# Antibody mutations at the interface with a phosphocarrier protein

The target is the phosphocarrier protein from Salipaludibacillus: MKVQKVIQVKDPFSVPAILSFVHLCSQYASDVYMYKGTIAYNPKCVLGAVQVMILLKESDEVTLIAEGSDAEEALGHIEEFFLSSCSPPVLKES

The starting antibody Fv, with its heavy (H:) and light (L:) chains each numbered sequentially, is: VH: DVQLQESGPSLVKPSQTLSLTCSVTGDLVSRGSWSWIRKFPGNRLEYMGYVSRTGSTRYNPSLKSRISITRDTSKNQYYLDLNSVTTEDTATYYCANGFLQYWGQGTLVTVSA VL: DIVLTQSPATLSVTPGNSVSLSCRASQSVQTNLHWYQQKSHESPRLLIKFASQLMSGIPSRFSGSGSGTDFTLSINSVETEDFGMYFCQQDYERIPTFGGGTKLEIK

Here is the predicted structure of the unmutated complex.
């Protein structure tokens, strides 16, 4: 199964938060790809994740792709982590 | 901001099922993971389990045979059922979001004959 | 399971003094360690996430440090509103665990 989502960054990430994110991604069997623009990063790799995520700021966009048997759960958990507090979604239809 | 509120009975008899509802506002139950936690007399906190955004569940092994967490995305609610309760299940029950940042007010449930 | 051991169980302090609360994990939780305050008749309040990241709205007299197995919550110049219970919590595993708590009380 392959799922994809574009996520808008709400808050900058600290290094401890990035390390926790790498651990979160590593708990899932699915392959995960994180894109900033056209450049792909492996969020299961500490060095790659730190290099990208430490520079993210409010309103930056990141594309996340998960592929594997647990891809939907993985991407959902990752999205929840990025929003840090279940930020208010668009609760109404567009 | 996200708000959570527990509701349900404050008194349950031994051997019955304890059933609680958490009503969520400010976010969609379908978009997150949702937890139940309890605090025993004496201030010990125990994480009970969660229902994920896909509807899958994960439970504390100490409760696995007795606990069920479900949700109703159309009502924006999720639920706790704890079967075969004893007086040792007397606690304050909290609902909370998946990263335990937003908590409900808590509801005291006493299990007594 | 990851056991979190908090010490001391009770800490008596005069307002204005500083304190440190300890949380020790039975195995490494990396930086997946969070601190909560719970006052009487209130819900737990998240103070610090990821060992050291202060939550918005929490006074700067609170700080956290540590990684792996040993973690510290520090309160510089304790104020009367700080008295209550403090819990550490790990989510390195998907089923989180809590420490037994430290009660901060007036001396």
């Amino acid at each position: 199964m392959k799922v994809q989502k574009v996520i808008q960054v709400k808050d900058p990430f600290s290094v401890p938060a990035i390390l926790s994110f790498v651990h979160l991604c590593s708990q899932y069997a699915s392959d995960v790809y994180m894109y900033k623009g056209t450049i792909a990063y492996n969020p299961k790799c500490v060095l790659g994740a730190v290099q990208v995520m430490i520079l993210l700021k409010e309103s930056d966009e990141v594309t996340l792709i998960a592929e594997g048997s647990d891809a939907e759960e993985a991407l959902g958990h990752i999205e929840e982590f990025f929003l840090s507090s279940c930020s208010p979604p668009v609760l109404k239809e567009s | 901001d996200v708000q959570l509120q527990e509701s349900g009975p404050s008194l349950v008899k031994p051997s019955q099922t304890l059933s609680l509802t958490c009503s969520v506002t400010g976010d969609l139950v379908s978009r997150g993971s949702w937890s139940w936690i309890r605090k025993f007399p004496g201030n010990r906190l125990e994480y009970m389990g969660y229902v994920s955004r896909t509807g899958s569940t994960r439970y504390n092994p100490s409760l696995k045979s007795r606990i069920s967490i479900t949700r109703d995305t159309s009502k924006n609610q999720y639920y706790l059922d704890l079967n075969s309760v004893t007086t040792e299940d007397t606690a304050t029950y909290y609902c909370a979001n998946g990263f335990l940042q937003y908590w409900g007010q808590g509801t005291l449930v006493t299990v007594s004959a | 399971d990851i056991v979190l051991t908090q010490s001391p169980a009770t800490l008596s302090v005069t307002p204005g003094n500083s304190v440190s609360l300890s949380c020790r994990a039975s195995q490494s939780v990396q930086t997946n360690l969070h601190w909560y305050q719970q006052k009487s008749h209130e819900s737990p309040r998240l103070l610090i996430k990821f060992a050291s990241q202060l939550m918005s709205g929490i006074p700067s007299r609170f700080s956290g440090s540590g990684s792996g197995t040993d973690f510290t919550l520090s309160i510089n110049s304790v104020e009367t509103e700080d008295f209550g219970m403090y819990f550490c919590q790990q989510d390195y595993e998907r089923i989180p665990t809590f420490g037994g708590g430290t009660k901060l009380e007036i001396k």

All structures and binding effects described here come from prediction, not from measurement.

## CDR-H3 and CDR-L3 against the target helices

The first mutant carries H:Gly98Phe, and computed binding goes up sharply. The glycine, in CDR-H3, only grazes target Glu80, whereas the phenylalanine rests against target His77. The antibody also shifts its pose: H:Ser33 gains a hydrogen bond to target His77, and H:Tyr50 contacts that histidine while hydrogen bonding to target Glu73. The benefit probably comes both from the ring filling empty space and from this wider rearrangement. The mutation is carried forward.

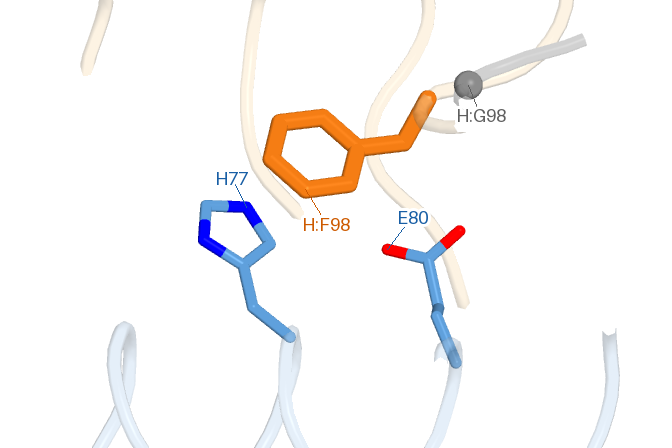
H:Gly98Phe is shown with the old residue in gray, the new side chain in orange, and target His77 and Glu80 in blue. These views use one predicted model apiece and draw its polar contacts as dashes; the text goes by what most predictions agree on, which may be fewer bonds.

With L:Tyr92Trp in CDR-L3, predicted affinity stays about the same. Either ring lies against target His23, and the hydrogen bonds to target His23 and Gln27 come from the antibody backbone, which may explain the tolerance. Elsewhere, L:Arg94 gains a hydrogen bond and L:Thr31 loses one. The tyrosine stays.

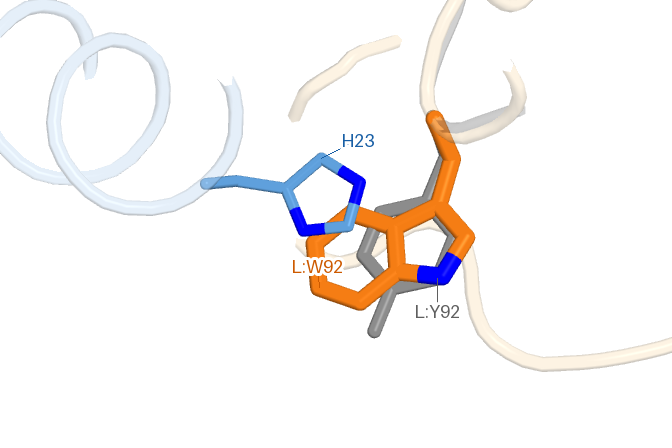
L:Tyr92Trp is shown beside target His23.

Back in CDR-H3, H:Phe98Leu is predicted to weaken binding relative to the best design so far. Leucine still reaches target His77 and also touches target Glu80, so a lost partner does not explain the result. A flat aromatic ring may simply fit the histidine better than a branched aliphatic group does. H:Phe98 is retained.

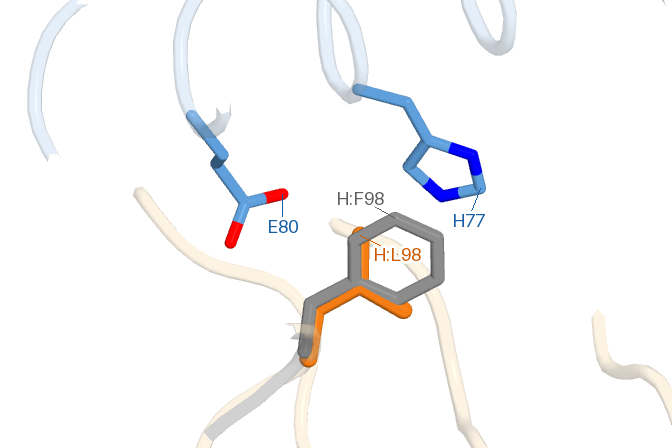
H:Phe98Leu appears with target His77 and Glu80.

## CDR-L2 and the heavy-chain polar contacts

Pairing H:Ser52Asn with L:Phe50Pro leaves computed binding roughly level. In CDR-H2, the asparagine keeps the serine's contact with target Glu73 and adds a hydrogen bond to it. In CDR-L2, proline still meets target Pro16 and Ala17 but lacks the phenylalanine's reach to Ser20 and Phe81. A gain could be offsetting a loss, or both changes could be minor. Neither is adopted.

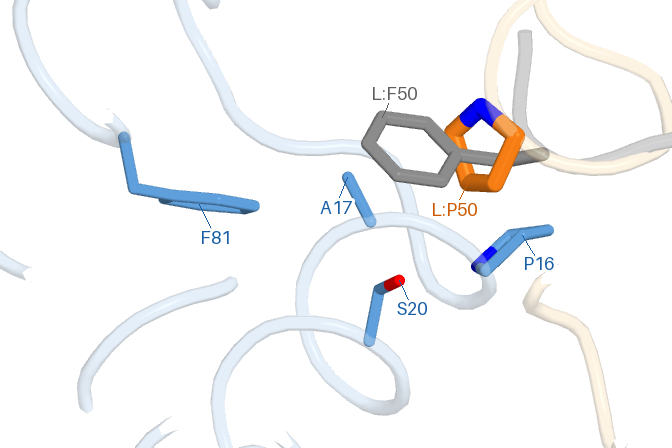
L:Phe50Pro is drawn with target Pro16, Ala17, Ser20 and Phe81.

The next mutant combines H:Ser33Asn and L:Gln53Met, and predicted affinity decreases steeply. The CDR-H1 serine hydrogen bonds to target His77 and, through its backbone, to target Glu80. Asparagine still bonds to Glu80 but merely touches His77. In CDR-L2, methionine replaces the glutamine's hydrogen bond to target Ser14 with packing against Ser14 and Pro88. Losing these polar links plausibly outweighs the hydrogen bonds that appear at H:Phe98 and L:Arg94, though the cost cannot be assigned to either mutation alone. Both are dropped.

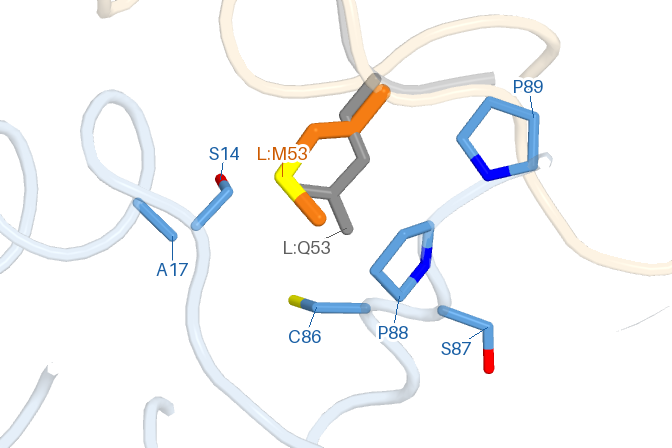
L:Gln53Met is shown among target Ser14, Ala17 and the stretch from Cys86 to Pro89.

L:Met55Tyr, also in CDR-L2, has little effect on computed binding. The methionine has no consistent target partner at this stage, and the larger tyrosine only brushes target Cys86. H:Gln101 picks up a contact with target Ser84, but such peripheral additions seem to count for little. The methionine remains.

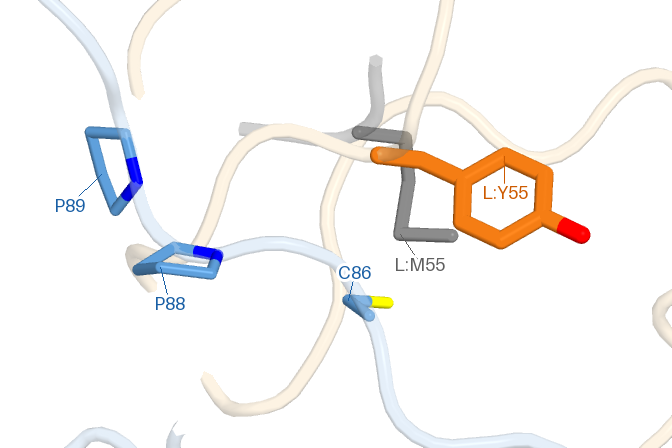
L:Met55Tyr appears near target Cys86, Pro88 and Pro89.

## CDR-H3 and CDR-H1 around target His77 and Glu80

Together, H:Phe98Ser and H:Phe99Asn are predicted to diminish binding greatly. In the best design so far, H:Phe98 sits on target His77 while H:Phe99 covers target Glu80, Phe81 and Ser84. The mutant cannot be placed reliably on the target, so its contacts are unknown. Replacing both rings with small polar groups probably removes the hydrophobic center of the interface, although the pair does not reveal each position's share. Both phenylalanines stay.

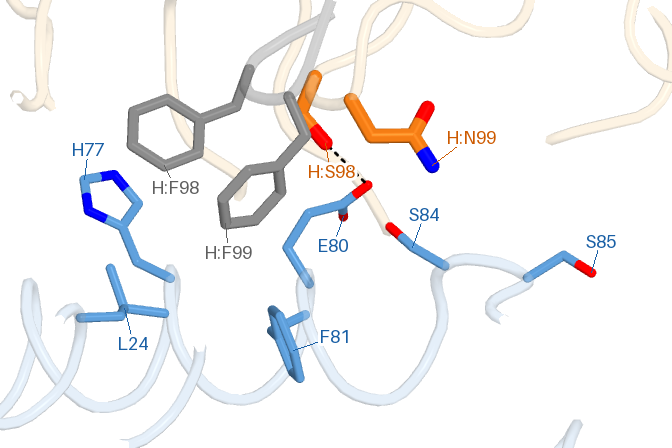
H:Phe98Ser and H:Phe99Asn are drawn with target Leu24, His77, Glu80, Phe81, Ser84 and Ser85.

H:Gly32Arg in CDR-H1 is predicted to strengthen binding. Glycine makes only glancing contact with target Glu80, while arginine lies against it. A long, positively charged side chain is a plausible match for this acidic stretch of helix, which also includes target Glu79. Changes across the interface may contribute too: L:Gln53 reaches target Pro88 and the Cys86 backbone, and L:Arg94 hydrogen bonds to the backbone of target Gln27. H:Arg32 joins H:Phe98 in the best design so far.

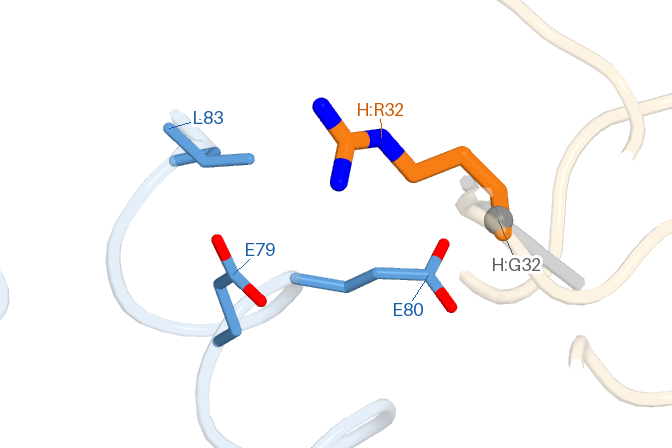
H:Gly32Arg is shown alongside target Glu79, Glu80 and Leu83.

Predicted affinity holds steady with H:Phe99Met. Methionine preserves the packing against target Glu80 and Phe81 and extends to Ser84, while small gains and losses occur elsewhere. This suggests that a bulky hydrophobic side chain can do the job here without being aromatic. With no clear advantage, the mutation is left out.

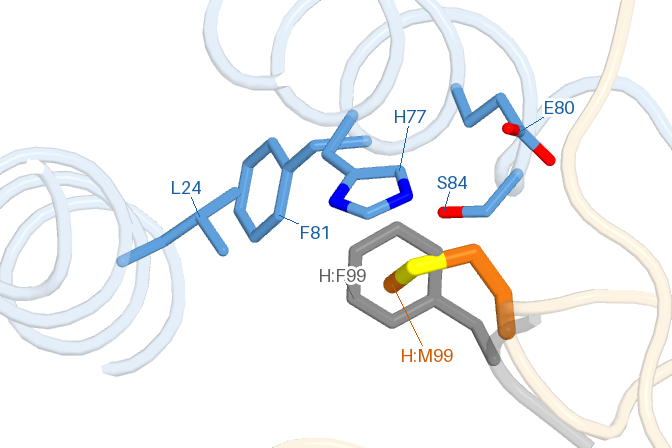
H:Phe99Met appears among target Leu24, His77, Glu80, Phe81 and Ser84.

At the neighboring position, H:Phe98Thr makes computed binding go down. Threonine touches target Glu80 and hydrogen bonds to it, but gives up the contact with target His77. L:Gln53 and L:Arg94 also lose interactions. As with leucine, a smaller side chain that engages target Glu80 seems a poor substitute for a ring on His77, so the phenylalanine is kept.

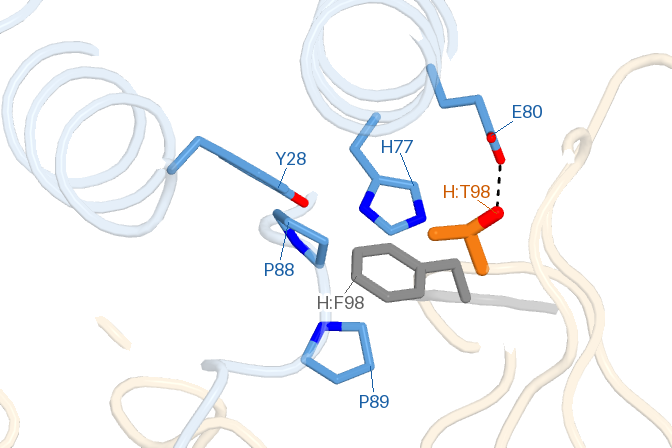
H:Phe98Thr is drawn with target residues including Tyr28, His77 and Glu80.

## The rim formed by CDR-L2, CDR-H2 and CDR-L1

L:Leu54Ala leaves predicted affinity essentially unchanged. Neither residue makes a lasting contact with the target, which fits a CDR-L2 side chain that contributes little directly. Its neighbor L:Gln53 lets go of target Cys86 and Pro88, and L:Thr31 gains a hydrogen bond to target Ser20. The leucine is retained.

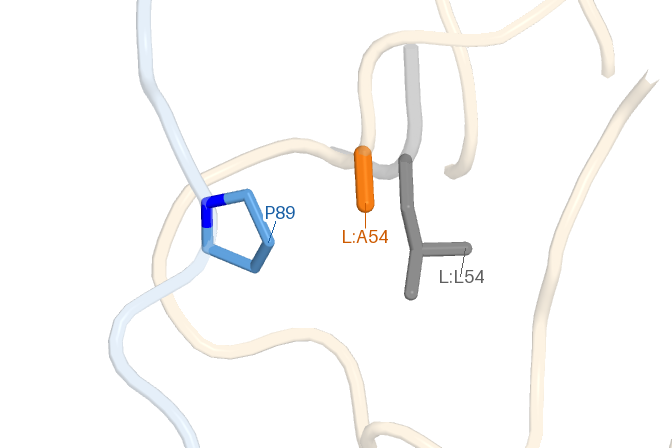
L:Leu54Ala is shown with target Pro89.

When H:Thr54Arg and L:Leu54Phe are made together, computed binding hardly moves. The CDR-H2 arginine leans on target Glu72 as the threonine does, forming no salt bridge despite the opposite charges. L:Phe54 makes a backbone-to-backbone hydrogen bond with target Ser87, which does not directly use its ring. Meanwhile, H:Ser56 loses its bond to target Glu73, and L:Gln53 releases target Cys86 and Pro88. Neither mutation goes forward.

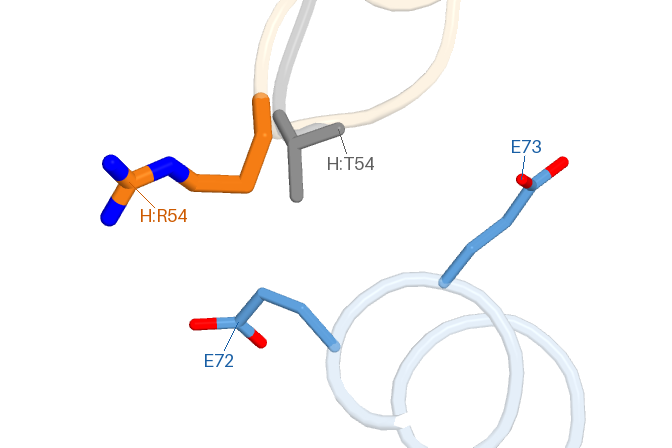
H:Thr54Arg appears next to target Glu72 and Glu73.

The combination of H:Arg53Asn and L:Thr31Phe is predicted to boost binding. In CDR-H2, the arginine's salt bridges to target Glu72 and Glu79 and its contact with Gly76 give way to an asparagine hydrogen bond with the Glu72 backbone. In CDR-L1, phenylalanine loses the threonine's hydrogen bond to the target Pro16 backbone, but still lies against that proline and now reaches target Leu19.

Covering this hydrophobic patch is an appealing explanation, and exposed salt bridges are often worth little because water competes for the charges. Still, neither mutation is tested alone, so the credit belongs to the pair. Both enter the best design so far.

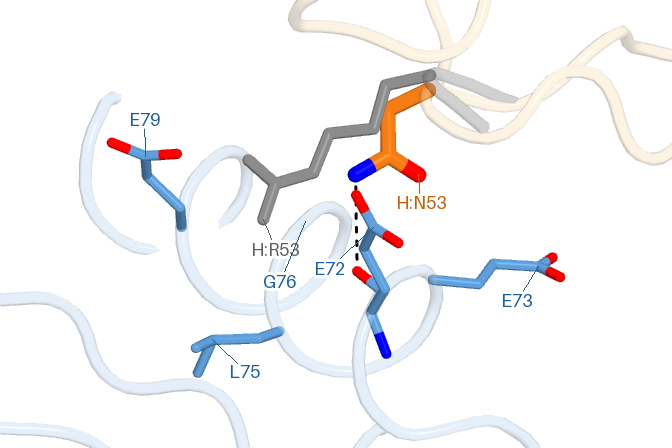
H:Arg53Asn is shown with target Glu72, Glu73, Leu75, Gly76 and Glu79.

## CDR-L3 and the base of CDR-H3

L:Glu93Ser makes no appreciable difference to predicted affinity. Neither side chain engages the target consistently, so removing this CDR-L3 charge appears to matter little. A contact between L:Met55 and target Cys86 also disappears without evident cost. The glutamate stays.

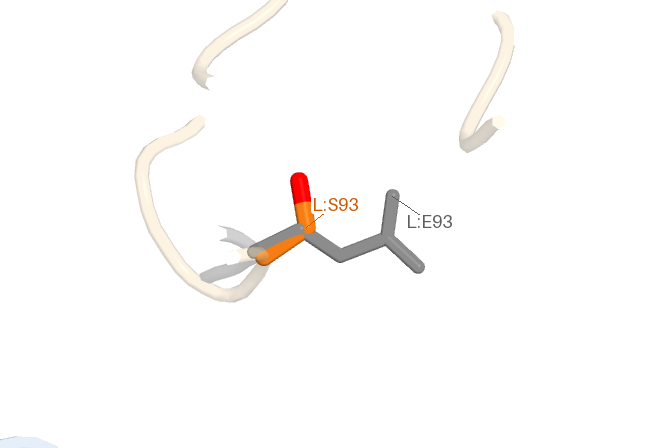
L:Glu93Ser is shown with no target residue close enough to draw.

L:Tyr92Trp is tried again in the updated design, and computed binding remains about the same. Tryptophan keeps the packing and backbone hydrogen bond to target His23, and its backbone also bonds to target Gln27. In both backgrounds, the larger ring finds no new surface to cover. The tyrosine is kept.

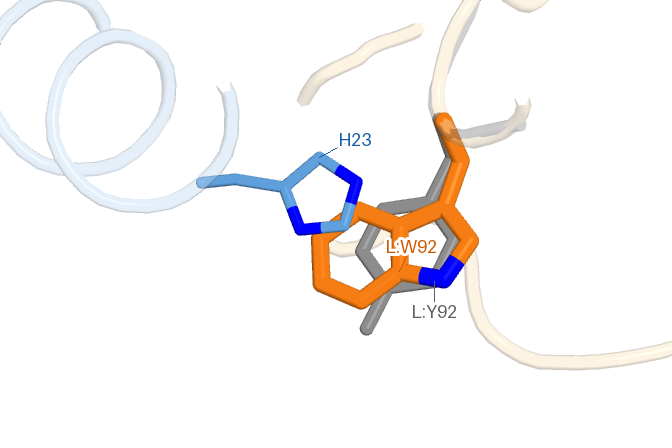
L:Tyr92Trp is drawn against target His23.

Shortening a CDR-H3 side chain with H:Gln101Asn is predicted to leave binding much as it is. Glutamine hydrogen bonds to target Ser85, whereas asparagine only skims target Ser84 and Ser87. H:Phe99 gains contacts with target Leu24 and Ser84, and the L:Tyr92 backbone bonds to target Gln27, which may compensate. The mutation is not adopted.

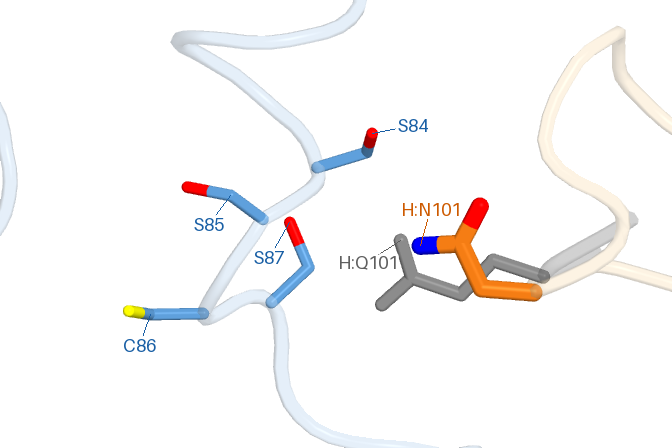
H:Gln101Asn appears beside target Ser84, Ser85, Cys86 and Ser87.

## What this target wants from a binder

The best design overall carries H:Gly32Arg, H:Arg53Asn, H:Gly98Phe and L:Thr31Phe. Its predicted binding is far stronger than that of the starting antibody, and its interface is modelled with confidence.

Its sequence is: VH: DVQLQESGPSLVKPSQTLSLTCSVTGDLVSRRSWSWIRKFPGNRLEYMGYVSNTGSTRYNPSLKSRISITRDTSKNQYYLDLNSVTTEDTATYYCANFFLQYWGQGTLVTVSA VL: DIVLTQSPATLSVTPGNSVSLSCRASQSVQFNLHWYQQKSHESPRLLIKFASQLMSGIPSRFSGSGSGTDFTLSINSVETEDFGMYFCQQDYERIPTFGGGTKLEIK

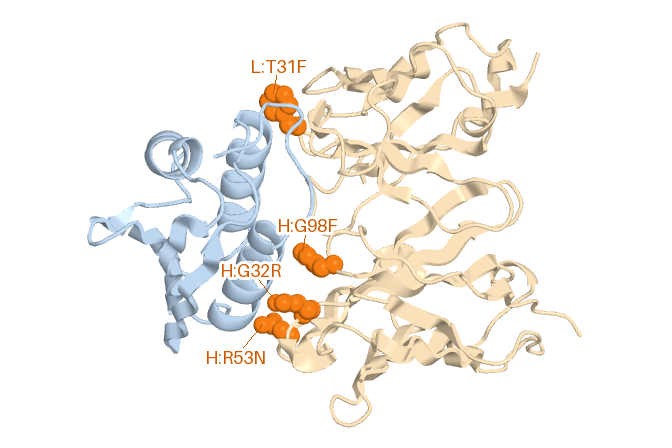
The whole complex is shown with the target in pale blue, the antibody in pale orange, and side chains that differ from the start as orange spheres.

The predictions favor a hydrophobic CDR-H3 center on the target helix bearing His77, Glu80 and Phe81. H:Phe98 does better than glycine, leucine or threonine, pointing to a preference for an aromatic ring. H:Phe99 can give way to methionine, so hydrophobic bulk appears sufficient there.

Around that center, they favor polar partners for the same acidic helix. H:Arg32 lies along target Glu80 and, in the finished model, forms a salt bridge with Glu79. H:Ser33 hydrogen bonds to target His77 and Glu80, while H:Tyr50 and H:Ser56 bond to target Glu73. Positive charge is not favored everywhere: the mutant containing H:Thr54Arg is neutral, and the one replacing H:Arg53 with asparagine improves.

On the light chain, the favored design places the rings of L:Phe31 and L:Phe50 over the patch around target Pro16, although both positions are varied only in pairs and the pair containing L:Phe50Pro is tolerated. L:Asn32 and L:Gln53 supply hydrogen bonds to target Ser20 and Ser14, respectively.

The predictions argue against shrinking H:Phe98, making both CDR-H3 phenylalanines small and polar, or combining H:Ser33Asn with L:Gln53Met. The substitutions tried at L:Leu54, L:Met55, L:Tyr92, L:Glu93 and H:Gln101 change computed binding little in either direction.